# Tuning a nanobody against a DUF302 protein

The target is a DUF302 domain-containing protein, possibly just one domain of it, and the binder is a 122-residue nanobody. Structures and outcomes here all come from computer prediction, with nothing measured at the bench.

Target sequence: MSYYIARTVPETDVDAVETRVREALKSEGFGVLTEIDVAATLKAKIGRDFRPYRILGACNPEMAHQALQAEDKIGVMLPCNVILQEAKGGTEIAAVDPVASMQAVENDSLGAIAGEVRDALKRVVEKV

Starting nanobody: QVQLVESGGGLVQAGGSLRLSCAASGSIDIIFSMGWYRQAPGKQRELVAVIRSFGGTEYADSVEGRSTISSDNAKNTVYLQLSSLKPEDTAVYYCNAKVLLKNDLKEPHYYWGQGTQVTVSS

Folding the sequences together gives this model.
């Protein structure tokens, strides 16, 4: 079982792909709550060059609310990360698979919610 | 445990409009999605429109621009407004819901209504 859902698009401009990812996330009810520019952070913090690599923390408030009611510590797994990175052939987009990432969480109430979020993130990746 | 009740079908002239309603009741914790499918005589059941609880709507190409799906979450009710109706829209329209039951939180369940007939005369 892979912990991610991924697709590479032929566009090499990571900023252009990020705009498309943000629009796809919005169309599926996700807001972006956090963002990390990994290349910029590594250059600033340790002086090292890195390929374009971005982490977006995506959240659907209705599903997050239900998950937090079902499992009070689930916040350690939130928000759902979607990454963009330079890749051979373009830009790779990868979203976490919450069904896989939550395997250690033994709570039956999360299975249906994790499945819904996985399906939504799969649609996001596919429509970019 | 869950019942879907459709209403609003009937006979309408081509070019007219109808509003279908579907109310869900029973031991529901969350409605993940509600939607409408239709089946014309001799054809397979096809998606018309779906609305999801955490966002987004989806429409079949055959009704895009002529239909609007909406919901009233306080009443667990979904509406399908159809306009510019054509004879080819004649079908039985079925409500569908994907839900989380209060007594089974680990997986979703799917329910169907019994259908409501829509007949569009030329």
């Amino acid at each position: 079982m892979s912990y991610y859902i991924a697709r590479t698009v032929p566009e090499t401009d990571v900023d252009a792909v990020e705009t498309r990812v943000r629009e796809a996330l919005k169309s599926e009810g996700f807001g972006v709550l956090t963002e990390i520019d990994v290349a910029a952070t590594l250059k600033a913090k340790i002086g090292r060059d890195f390929r374009p690599y971005r982490i977006l923390g995506a959240c659907n408030p209705e599903m997050a609310h239900q998950a937090l009611q079902a499992e009070d510590k689930i916040g350690v797994m939130l928000p759902c990360n979607v990454i963009l990175q330079e890749a051979k052939g373009g830009t790779e987009i990868a979203a976490v698979d919450p069904v896989a990432s939550m395997q250690a969480v033994e709570n039956d109430s999360l299975g249906a919610i994790a499945g819904e979020v996985r399906d939504a993130l799969k649609r996001v990746v596919e429509k970019v | 445990q869950v019942q879907l009740v459709e209403s609003g079908g009937g006979l309408v002239q081509a070019g007219g409009s109808l509003r279908l309603s579907c109310a869900a009741s029973g031991s529901i914790d969350i409605i993940f999605s509600m939607g409408w499918y239709r089946q014309a005589p001799g054809k397979q059941r096809e998606l018309v429109a779906v609305i999801r609880s955490f966002g987004g709507t989806e429409y079949a190409d055959s009704v895009e621009g002529r239909s609007t799906i909406s919901s009233d979450n306080a009443k667990n009710t979904v509406y399908l407004q159809l306009s510019s109706l054509k004879p080819e829209d004649t079908a039985v329209y079925y409500c569908n819901a994907k839900v989380l039951l209060k007594n089974d939180l680990k997986e979703p369940h799917y329910y169907w209504g019994q259908g409501t007939q829509v007949t569009v005369s030329s």

The site is mostly helical, taking in target residues S27, E28, M63, Q66 and much of the stretch from D108 to R123, with G29, F30 and N60 in loops. Numbering runs sequentially along each chain, not by an antibody scheme. Every swap is made in the nanobody's parent sequence, meaning the best design so far.

1. Problem: What does F32R do in CDR1? Solution: The variant ranks worse. F32 rests on the target's M63, A112 and E116, but with arginine the model finds no reliable docking. Despite the acidic E116, this spot seems to suit a nonpolar ring better than a charge.

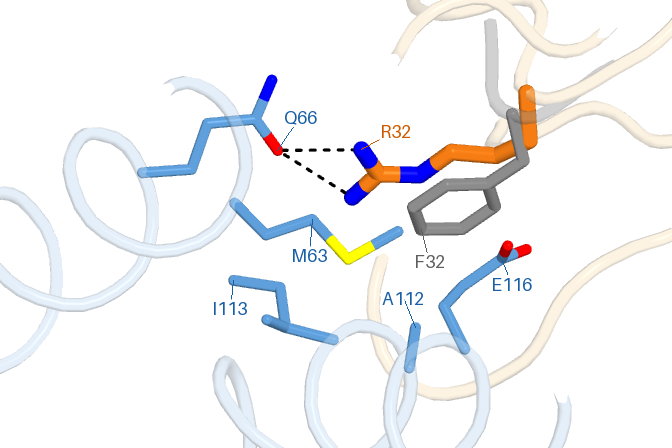
F32R near target M63, A112 and E116, with the old side chain gray, the new one orange and target residues blue. In every panel, a dashed line is a polar contact in that particular model; the description keeps to bonds found in a majority of the models.

2. Problem: How does L105P+K106R fare in CDR3? Solution: Predicted affinity hardly moves. Proline only grazes the target's D108 and S109, where leucine leaned on S109, and arginine keeps lysine's positive charge and contact with D108. The binder's F54 trades target A120 for E62. The parent sequence stays.

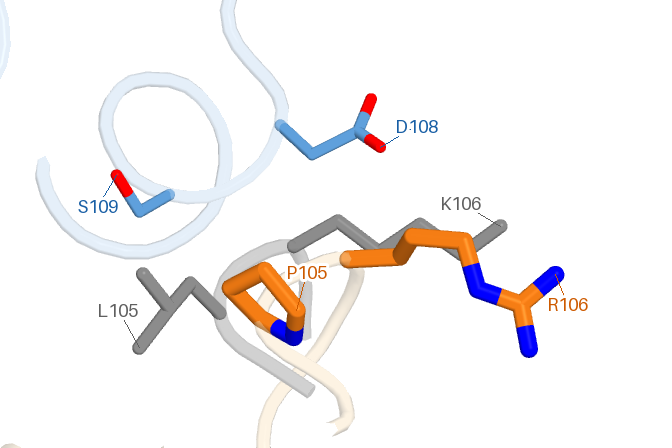
L105P+K106R beside target D108 and S109.

3. Problem: What about L105P alone? Solution: It ranks about the same and is not kept. Proline sits against the target's S109 as leucine did, suggesting that leucine's extra reach adds little.

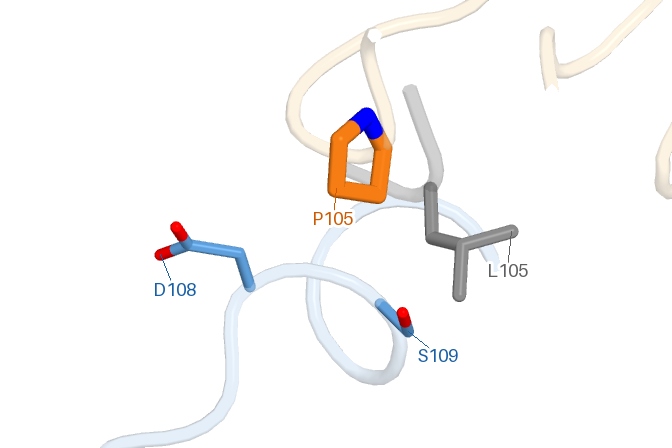
L105P beside target D108 and S109.

4. Problem: What happens with F54S in CDR2? Solution: The model considers binding less likely. F54 lies against the target's N60, M63, E116 and A120, and its backbone hydrogen-bonds to N60. The serine variant has no dependable pose, probably because a small polar group cannot cover that surface.

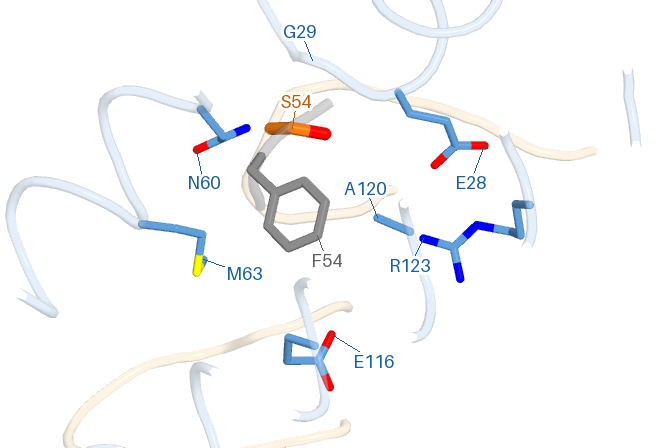
F54S laid onto the parent's pose, near target N60, M63, E116 and A120.

5. Problem: Does I30L in CDR1 make a difference? Solution: Predicted affinity increases, and this becomes the parent sequence. Isoleucine touched the target's Q66, whereas leucine meets E62 and M63. Binder D29 now hydrogen-bonds to Q66, F32 reaches target I113, and F54 forms a backbone hydrogen bond with target G29, though K98 packs less against E116. Moving the branch point away from the backbone may let the loop settle more comfortably.

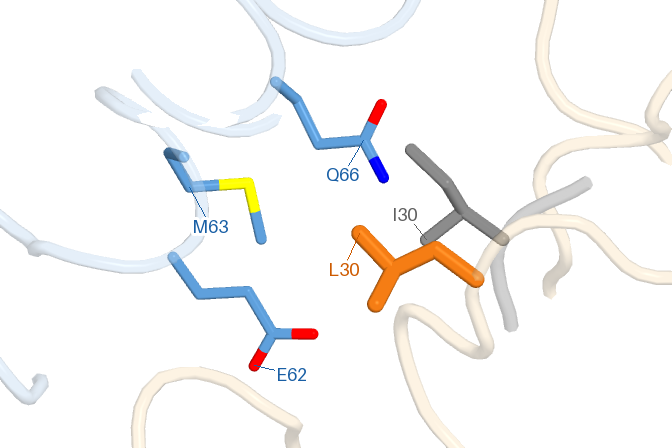
I30L with target E62, M63 and Q66.

6. Problem: And L100I in CDR3? Solution: A weaker binder is expected. Leucine only brushed the target's Q66, A112 and I113, while isoleucine presses on A112. However, binder K98 loses its salt bridge to D119, and L105 its backbone hydrogen bond to A112. Branching next to the backbone may nudge the loop out of place.

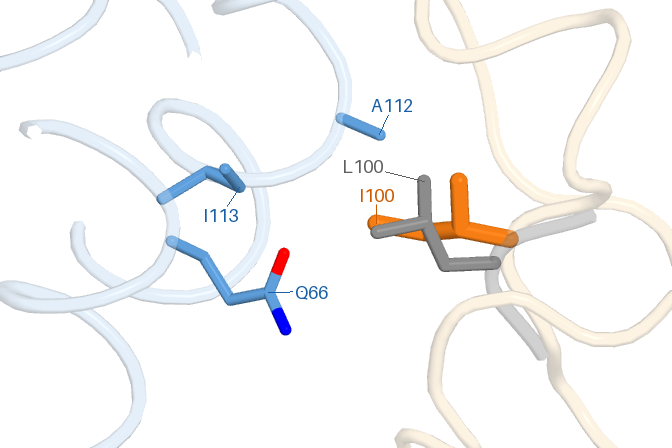
L100I near target Q66, A112 and I113.

7. Problem: What comes of L100A+L105R? Solution: The pair ranks better and is carried forward. Alanine gives up leucine's faint contacts. Arginine keeps the contact with target S109 and the backbone bond to A112, and its long, polar side chain adds a hydrogen bond to Q66, which binder D29 releases. Binder L30 shifts from M63 to Q66, F32 leaves I113, and F54 regains its bond to N60. This variant alone cannot divide the credit between the swaps.

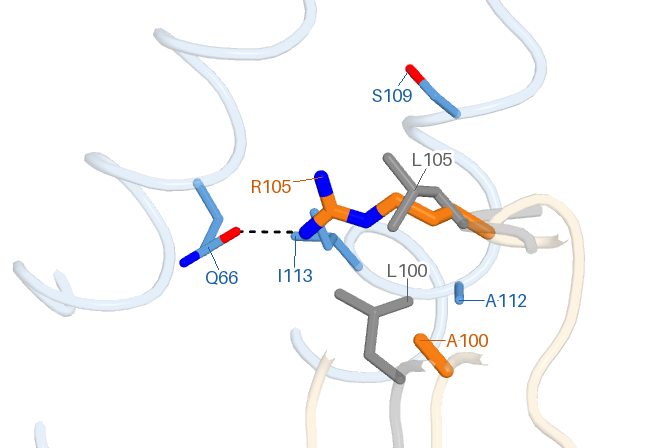
L100A+L105R with target Q66, S109, A112 and I113.

8. Problem: How does F32H compare? Solution: Predicted affinity decreases sharply. Phenylalanine sat on the target's A112 and E116, and with histidine the complex cannot be placed with confidence. A smaller, more polar ring is apparently no substitute.

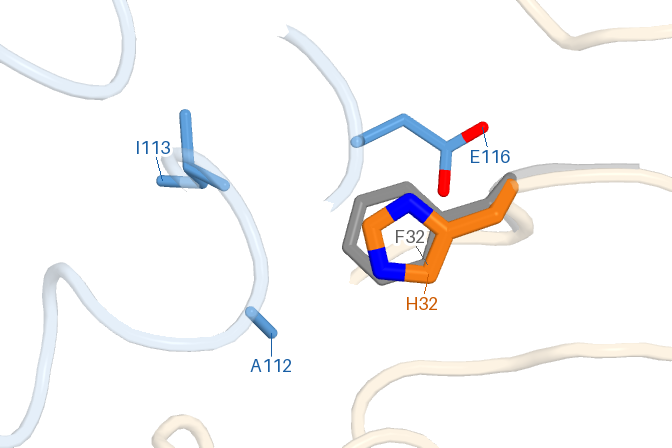
F32H laid onto the parent's pose, near target A112, I113 and E116.

9. Problem: What is the effect of F32Y+G56Y? Solution: The variant ranks far worse, with no convincing pose. One swap adds a hydroxyl to the ring lying on target A112 and E116. The other puts a large ring in CDR2, where glycine just skimmed target S27. Either could be responsible.

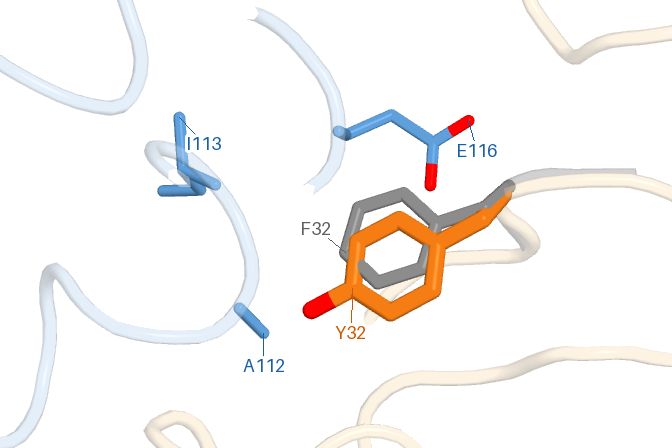
F32Y laid onto the parent's pose, near target A112, I113 and E116.

10. Problem: Where does F54M lead? Solution: To a stronger expected binder, and a new parent sequence. Phenylalanine had come to rest on the target's E62 and M63. Methionine keeps the backbone bond to N60 and nestles among target F30, N60, M63, E116, V117 and A120, while binder L30 picks up I113. A flexible, nonpolar chain probably follows this largely hydrophobic surface better than a rigid ring.

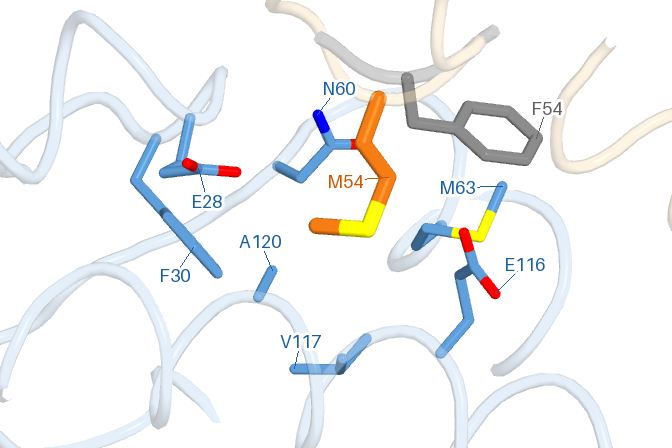
F54M among target F30, N60, M63, E116, V117 and A120.

11. Problem: What does L30I+F32G do? Solution: By the model, binding becomes much less likely. Residue 30 slides from the target's Q66 and I113 to A112, and glycine, with no side chain, leaves A112 and scarcely reaches E116. Binder R105 trades its hydrogen bond to Q66 for one to S109, and K106 loses backbone bonds to D108 and A112. Both swaps may contribute, given the earlier results at these positions.

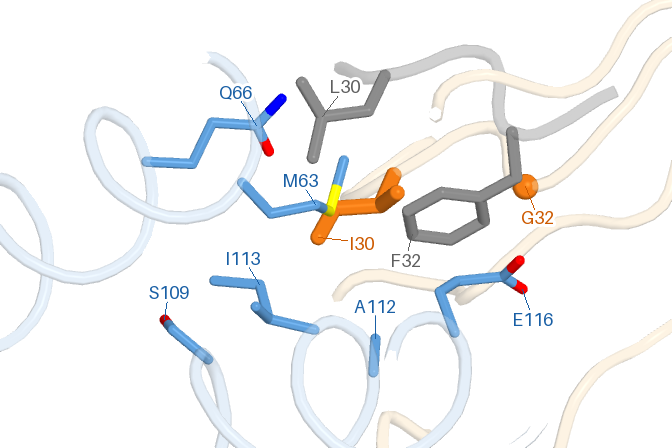
L30I+F32G near target Q66, A112, I113 and E116.

12. Problem: What if R105L restores the original residue? Solution: Predicted affinity decreases. Leucine retains the contact with target S109 and the backbone bond to A112, but cannot hydrogen-bond to Q66. This isolates a contribution from arginine, most plausibly through that bond.

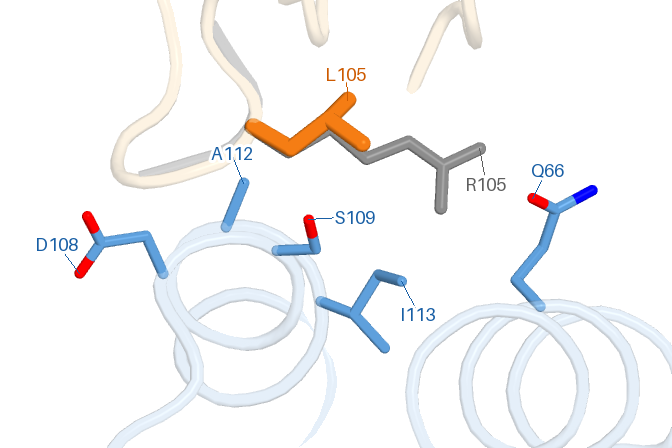
R105L with target Q66, S109 and A112.

13. Problem: How does M54N+K98N turn out? Solution: It ranks far worse, and the model settles on no clear docking. A short polar amide replaces the methionine lying on target F30, M63, V117 and A120. In CDR3, neutral asparagine cannot reproduce lysine's salt bridges to E116 and D119. Both losses could matter, and they are not separated here.

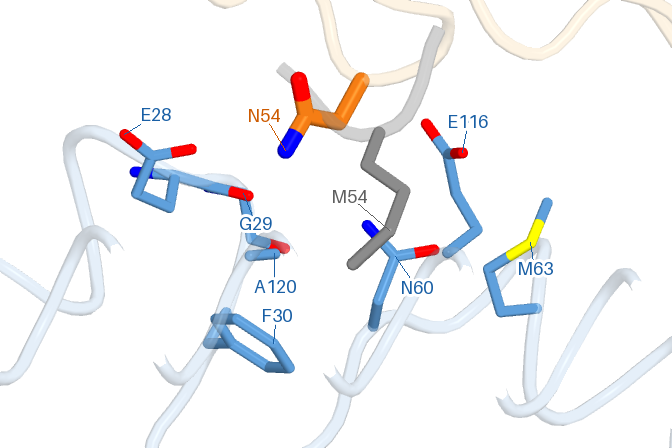
M54N laid onto the parent's pose, near target F30, N60, M63 and A120.

14. Problem: What about F32H+P108W? Solution: A much weaker binder is expected, with its position uncertain. Histidine again replaces the ring on target A112 and E116, and bulky tryptophan replaces a CDR3 proline that grazed A112. F32H alone already caused a large drop, so little can be said about the tryptophan.

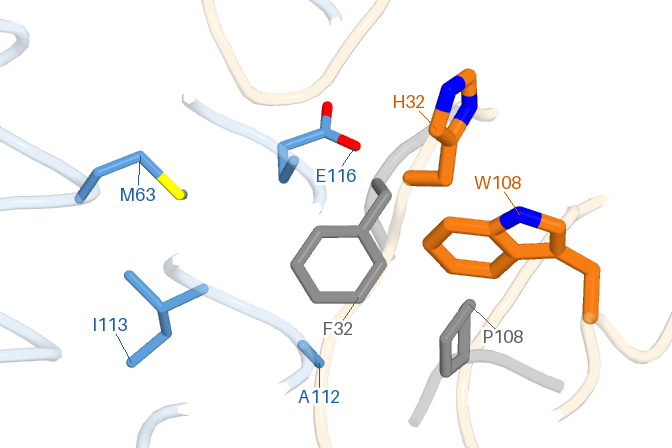
F32H+P108W near target M63, A112, I113 and E116.

15. Problem: How does G55T affect CDR2? Solution: Predicted affinity falls steeply. Glycine passed lightly over the target's S27, E28 and G29, while threonine presses against E28. Binder F32 gains M63, but M54 loses V117, and R52 leaves target R123, even though that was a pairing of like charges. The loop may need glycine's small size or backbone freedom.

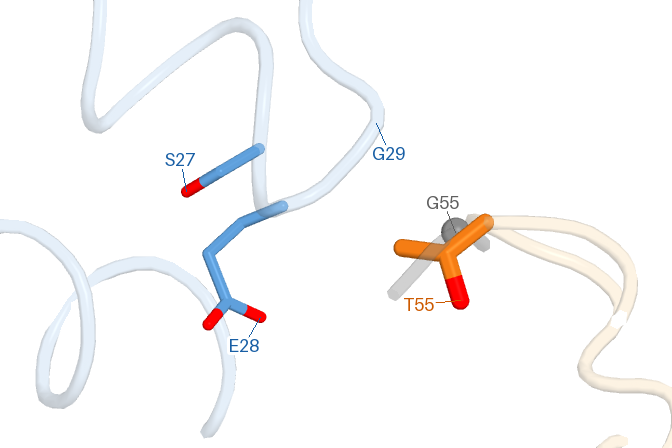
G55T beside target S27, E28 and G29.

16. Problem: And G55E at the same position? Solution: It ranks worse. Glutamate makes fuller contact with the target's S27, E28 and G29, but binder M54 loses its backbone bond to N60. As with threonine, adding a side chain seems to disturb the neighbouring methionine, and charge repulsion from E28 may add to the cost.

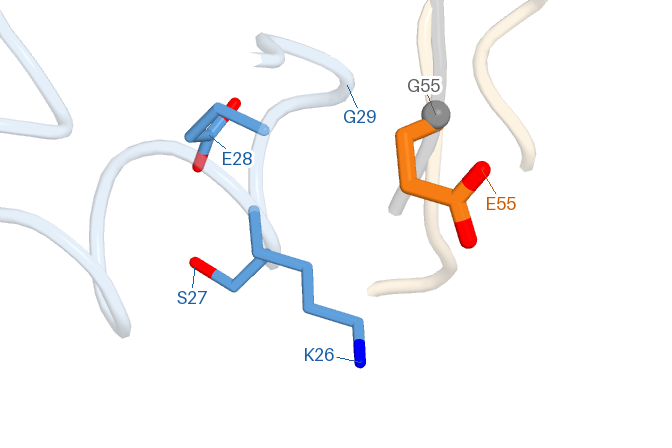
G55E beside target K26, S27, E28 and G29.

The best design carries I30L+F54M+L100A+L105R. It ranks far better than the start, and its predicted interface is moderately confident.

Final nanobody: QVQLVESGGGLVQAGGSLRLSCAASGSIDLIFSMGWYRQAPGKQRELVAVIRSMGGTEYADSVEGRSTISSDNAKNTVYLQLSSLKPEDTAVYYCNAKVALKNDRKEPHYYWGQGTQVTVSS

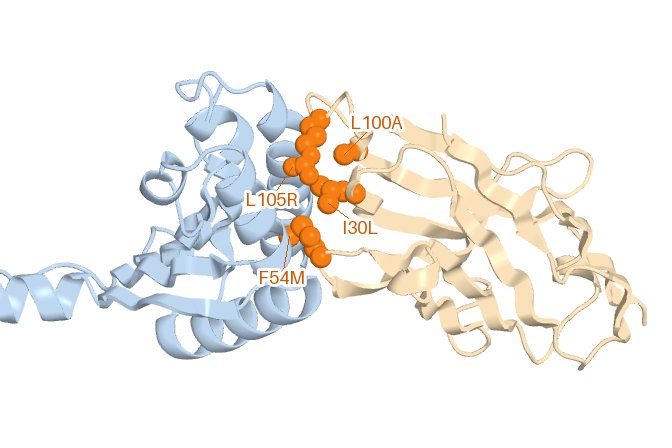
The final complex, with the target pale blue, the binder pale orange and side chains that differ from the start as orange spheres.

For this target, the predictions favor nonpolar packing supported by a few polar links. On the binder, that means phenylalanine at 32 over target A112 and E116, flexible methionine at 54 among target F30, M63, V117 and A120, and leucine at 30 near Q66 and I113. In CDR3, they favor arginine at 105 reaching Q66, and accept a small alanine at 100. Binder K98 pairs with E116 and D119, and K106 makes backbone bonds to D108 and A112, though neither was swapped alone. The predictions argue against replacing F32, putting a small polar residue at 54 or isoleucine at 100, and giving G55 a side chain.